# Minibinder substitutions against a Varibaculum peptidase

This site on a peptidase from Varibaculum posed a mixed chemical problem. A tryptophan and several aliphatic side chains lay beside a group of arginines and an aspartate, so a binder had to cover nonpolar surface while accommodating charges that are costly to pull out of water. All structures and outcomes here were computed, and none was measured.

Target sequence: MIPAWKTRRENFDQLVVDLATQAARKHEVVNRIEFGVEDIPPSDPADWESPHAVLGRLFPADKSGKLATRIVVYRLPIQWRCRSAEEIAQAVKAVLAEHLSTEIGCLPEEVFPGYF

Starting minibinder, 76 residues: IDLRDIHEEIVLDFEEDPGFFSAKSVKSILAFIKKYMPDDPLLDFITRFLNAIIDEIEKGESIAGVVEKFKAEMAQ

Each design was made from the best one so far, called the working design, and compared with it. Substitutions always refer to the binder.

## The nonpolar patch and the binder's N-terminus

F32M+K35R ranked worse than the start. In binder helix 2, F32 had rested against target P41, W48, V54, P77 and W80, while K35 only grazed target W48. The variant could not be placed reliably, leaving its contacts unknown. Trading a broad aromatic ring for a flexible chain may have cost packing, although the two substitutions were not separated.

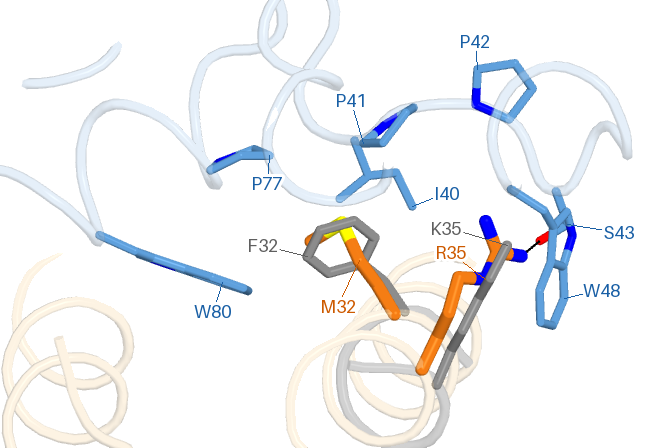
F32M+K35R near target P41, W48, P77 and W80, with old side chains in gray, new ones in orange and target residues in blue. Only one of the repeated predictions is pictured each time, with dashes for its possible hydrogen bonds; the discussion ignores those that don't recur across predictions.

With E9Q+I10W+I29V, predicted binding was weaker. Binder E9 had formed a salt bridge with target R8 and, like binder I10, lain against target W80. Binder I29 had touched target I40 and L76. No dependable pose emerged, so the lost charge, the bulkier tryptophan and the shorter valine all remained possible causes.

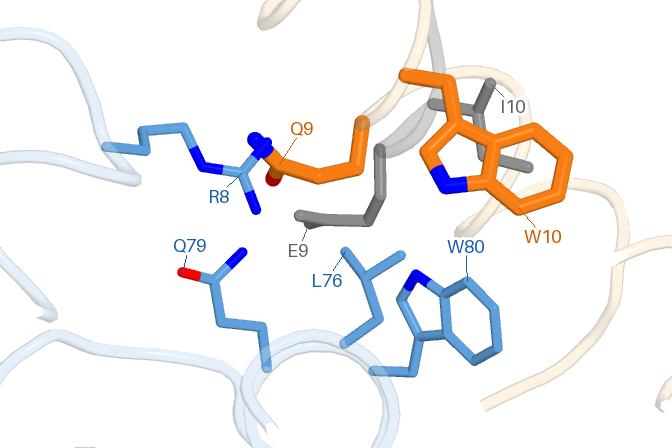
E9Q+I10W laid onto the earlier design's pose, beside target R8, L76, Q79 and W80.

I1S+M37L left computed binding about the same. Serine gave up the contact that binder I1 had made with target W80, and binder position 37 had no lasting contact with either side chain. The terminal packing appeared dispensable, and the start remained the working design.

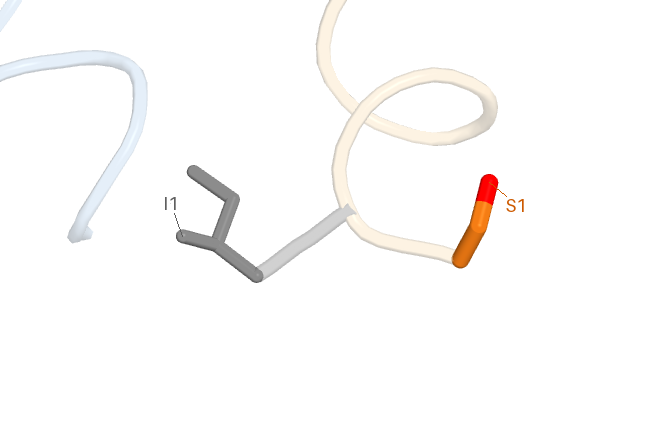
I1S, with the old binder laid onto the new pose and no target residue close enough to draw.

## The loop between the helices and its surroundings

F20Y ranked far better and became the working design. In the binder's loop, F20 had leaned on target R9. Tyrosine kept that contact while also touching and hydrogen bonding to target D39. Its hydroxyl probably explained the gain by giving the carboxylate a donor without sacrificing the ring beside the arginine. Binder I1 also picked up contact with target R81.

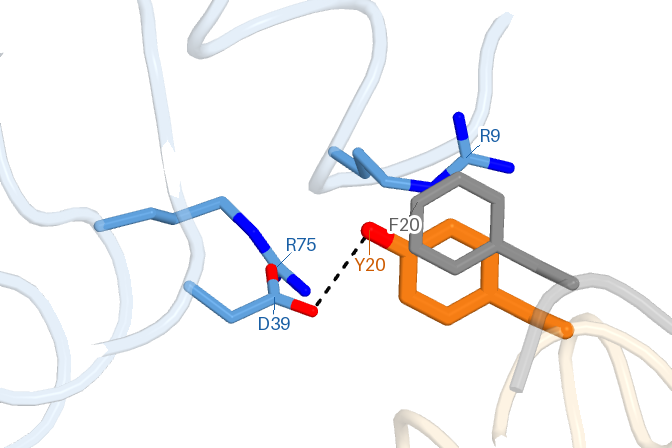
F20Y beside target R9, D39 and R75.

Computed binding went up with I1S+Y20H, and both substitutions were carried forward. Histidine preserved tyrosine's contacts with target R9 and D39, including the hydrogen bond, while serine let go of target W80 and R81. Elsewhere, binder E9 gained a backbone hydrogen bond to target R8, and binder D5 lost a salt bridge to target R83. These changes did not clearly explain the improvement.

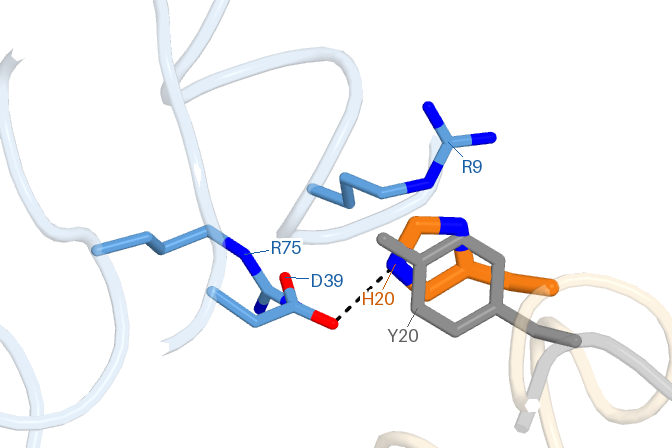
Y20H beside target R9, D39 and R75.

H20R+F32L made predicted binding far weaker. Arginine formed a salt bridge with target D39 but brought positive charge close to target R9 and R75. Leucine still reached target P41, V54 and W80, but not I40 or P77. Binder E9 and D13 also lost interactions with target R8. Both repulsion and reduced packing were plausible causes, and their shares could not be separated.

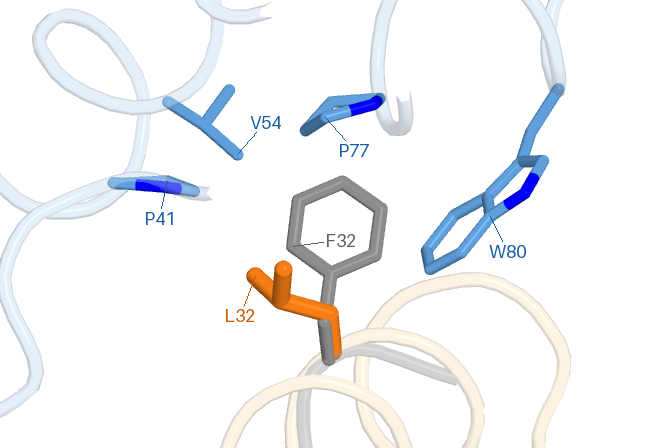
F32L among target P41, V54, P77 and W80, with the old binder laid onto the new pose.

S1P was predicted to be harmless but brought no gain and was not kept. Proline touched target W80, whereas serine had no persistent partner, again suggesting that packing at the N-terminus counted for little.

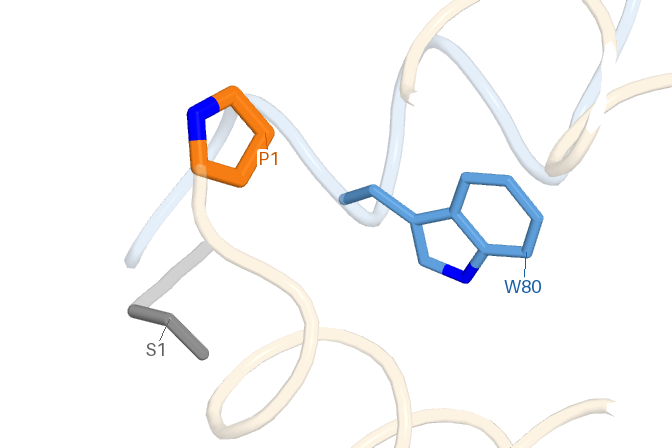
S1P beside target W80, with the old binder laid onto the new pose.

S1P+H20Y ranked about level with the working design, which stayed in place. Proline reached target W80 and R81, tyrosine reproduced histidine's interactions with target R9 and D39, and binder E16 gained a salt bridge to target R8. The added contacts brought no evident benefit.

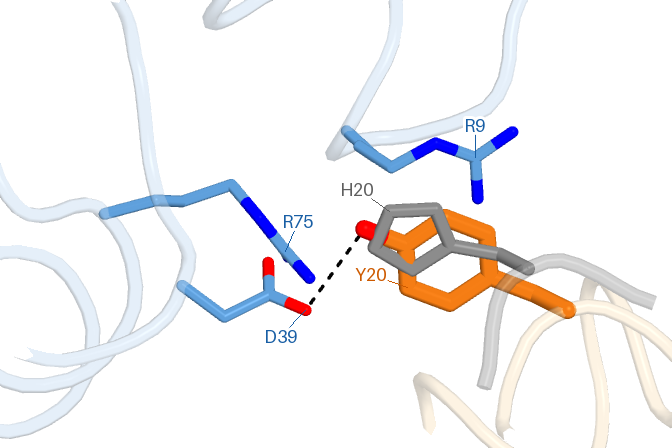
H20Y beside target R9, D39 and R75.

## The helix faces and the rim of the site

L12H+I33A was computed to be highly unfavorable. Binder L12 had lain along target R8, and binder I33 against target W80. The variant had no trustworthy placement. Alanine may have left a gap beside the tryptophan, or histidine may have suited the arginine's aliphatic stem less well than leucine.

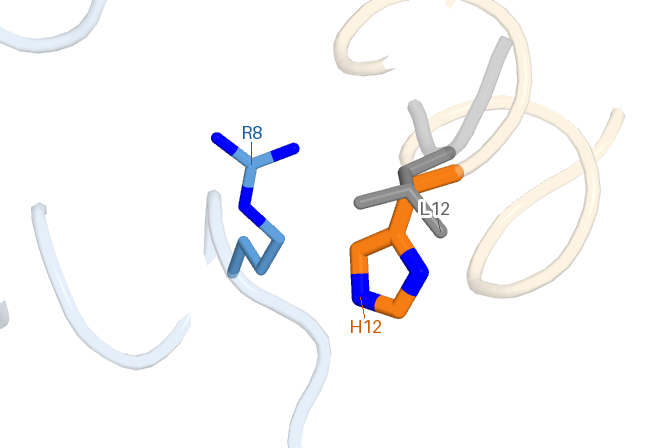
L12H laid onto the earlier design's pose, beside target R8.

Predicted binding held about steady with H20Y+F21W+S28D, and none was retained. Tyrosine kept the existing contacts at position 20. Where binder F21 had only skimmed target D39 and R75, tryptophan settled against target D39 and L76. Aspartate made fuller contact with target I40 than serine had and hydrogen bonded to target S43. Covering more surface did not by itself help.

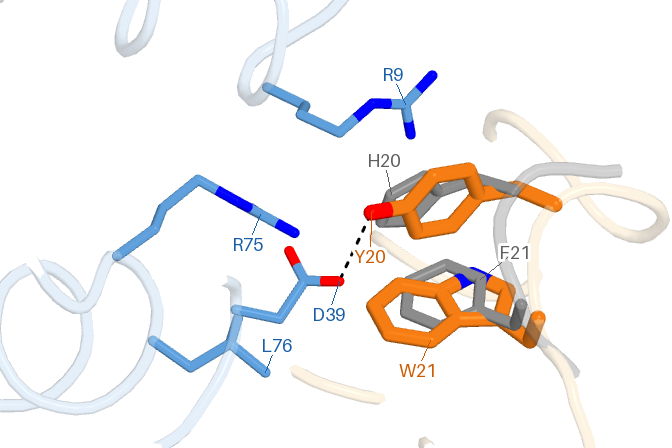
H20Y+F21W near target R9, D39, R75 and L76.

D5H+S25D+S28A gave stronger predicted binding and became the working design. Binder D5 had lacked a stable contact, whereas histidine lay against target W80 and R83 and hydrogen bonded to R83 and to the backbone of W80 and C82. Binder position 25 still had no regular partner, and position 28 still only brushed target I40.

Elsewhere, binder E16 gained a salt bridge to target R8 and binder F21 settled against target D39 and L76, while binder H20 lost its packing with D39 but kept the hydrogen bond. The new histidine was a plausible contributor, since its ring can both pack and hydrogen bond, but no design isolated it.

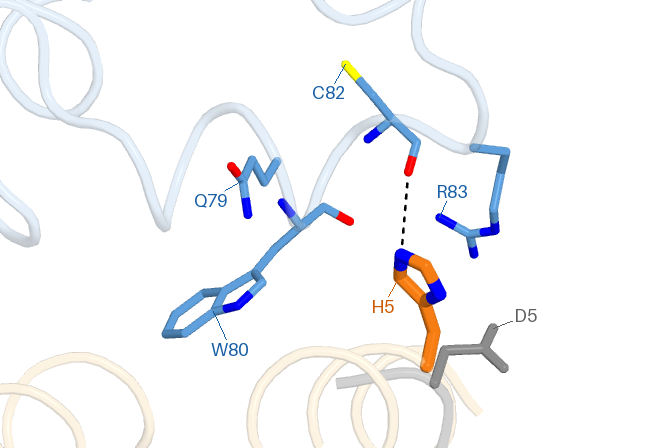
D5H beside target Q79, W80, C82 and R83.

I10L was computed to be neutral and was not adopted. Leucine touched target W80 as isoleucine had, suggesting that this helix 1 position tolerated either branching pattern in a nonpolar side chain of that size.

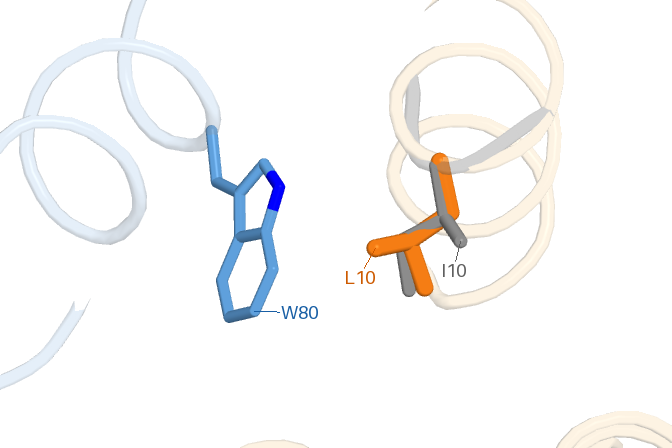
I10L beside target W80.

H20Y alone ranked about the same, so histidine stayed. Both rings contacted target R9 and hydrogen bonded to target D39, and tyrosine added packing against the aspartate. This direct comparison suggested that a ring bearing a hydrogen bond donor mattered more than the choice between these two.

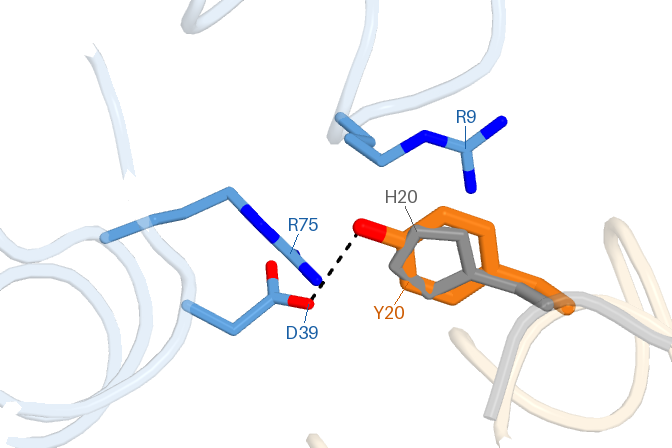
H20Y with target R9, D39 and R75.

## Around target V54 and W80

S1P+Y36H made little difference to computed binding and was left out. Proline added contact with target R81. Binder Y36 had rested on target V54, while histidine made only glancing contact with target D47 and V54. Close packing at position 36 did not appear essential.

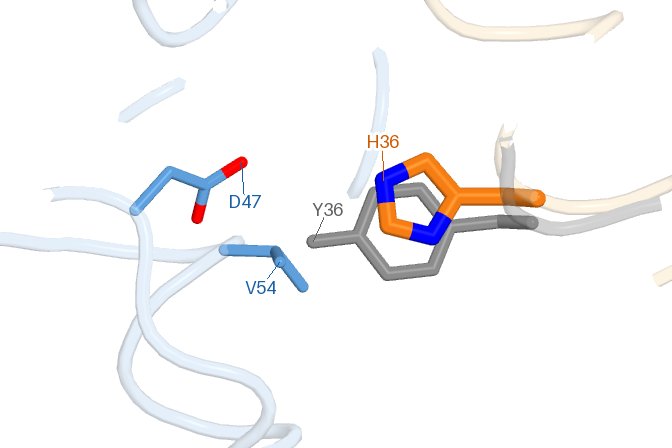
Y36H near target D47 and V54.

Computed binding went down sharply with H5E+I10T+D17Q. Glutamate lost histidine's hydrogen bonds and scarcely reached target R83, and the smaller, polar threonine retained little contact with target W80. Glutamine touched target T7 and replaced the salt bridge to target R9 with a hydrogen bond. Binder E9 also lost contact with target W80, and binder E16 its salt bridge to target R8. New contacts with target W5 and W48 evidently did not compensate, though no single substitution could be blamed.

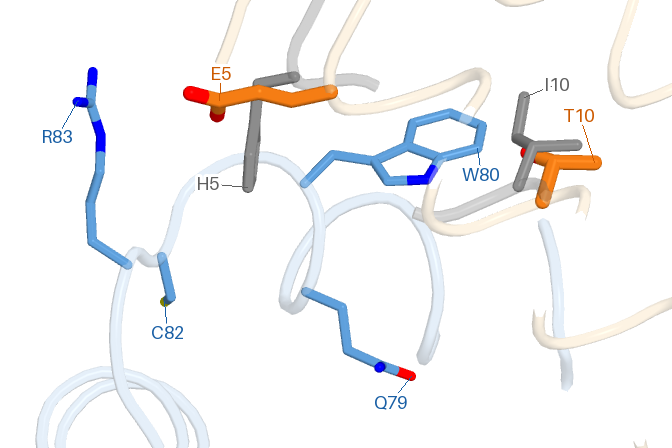
H5E+I10T near target Q79, W80, C82 and R83.

I33E was predicted to be harmful and was not kept. Isoleucine's packing against target W80 gave way to a salt bridge with target R81. Binder D13 gained hydrogen bonds to target Q79 and W80, but binder H5 lost its contact with W80 and its hydrogen bonds to the target backbone. A carboxylate probably suited the space beside the tryptophan poorly, even with an arginine available to pair with it.

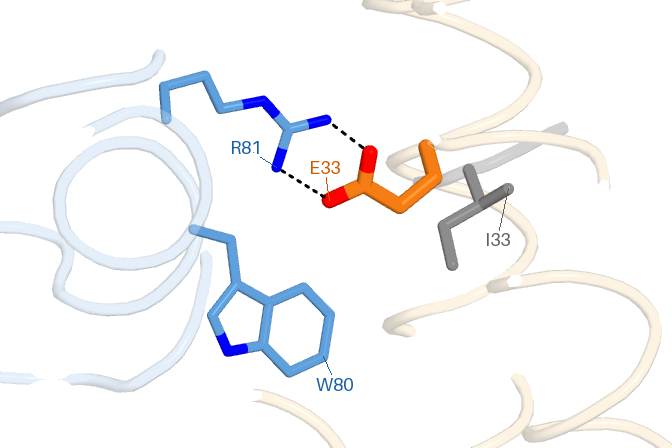
I33E beside target W80 and R81.

## What the target wants from a binder

The best design overall carried I1S+D5H+F20H+S25D+S28A relative to the start. It ranked far better than the start, and its interface was predicted with confidence.

Final sequence: SDLRHIHEEIVLDFEEDPGHFSAKDVKAILAFIKKYMPDDPLLDFITRFLNAIIDEIEKGESIAGVVEKFKAEMAQ

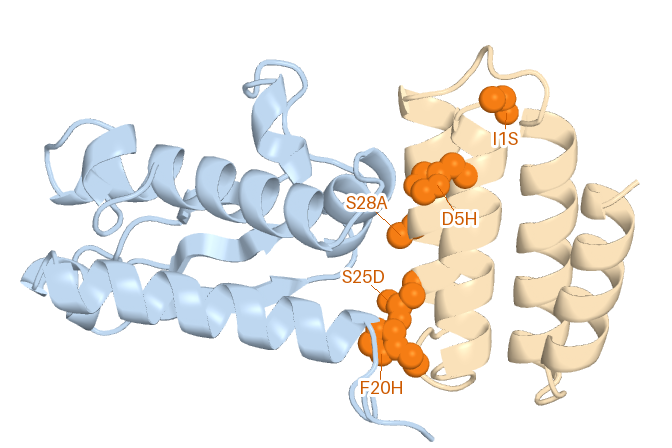
The whole final complex, with the target in pale blue, the binder in pale orange and side chains that differ from the start as orange spheres.

The predictions favored nonpolar cover for target W80, supplied by binder I6, I10, I29, F32 and I33, with the ring of F32 also spanning target I40, P41, V54 and P77. Beside this patch, acidic binder residues met the target's arginines: E9, D13 and E16 paired with R8, D13 with R75, and D17 with R9. None of these acids was tested alone.

The clearest preference was at binder position 20, for a histidine or tyrosine able to lie against target R9 and hydrogen bond to target D39. Histidine at binder position 5, reaching the target backbone at W80 and C82, belonged to a favored combination. Binder positions 1, 21, 28 and 36 appeared more permissive, and leucine served as well as isoleucine at position 10.

The predictions argued against a negative charge at binder position 33. Less certainly, because the substitutions came in groups, they also disfavored shrinking I33, replacing the ring of F32, putting arginine at position 20 or glutamate at position 5, making position 10 bulky or polar, and neutralizing E9 or D17. A new salt bridge was not enough to make a design favorable when packing on the nonpolar patch was lost.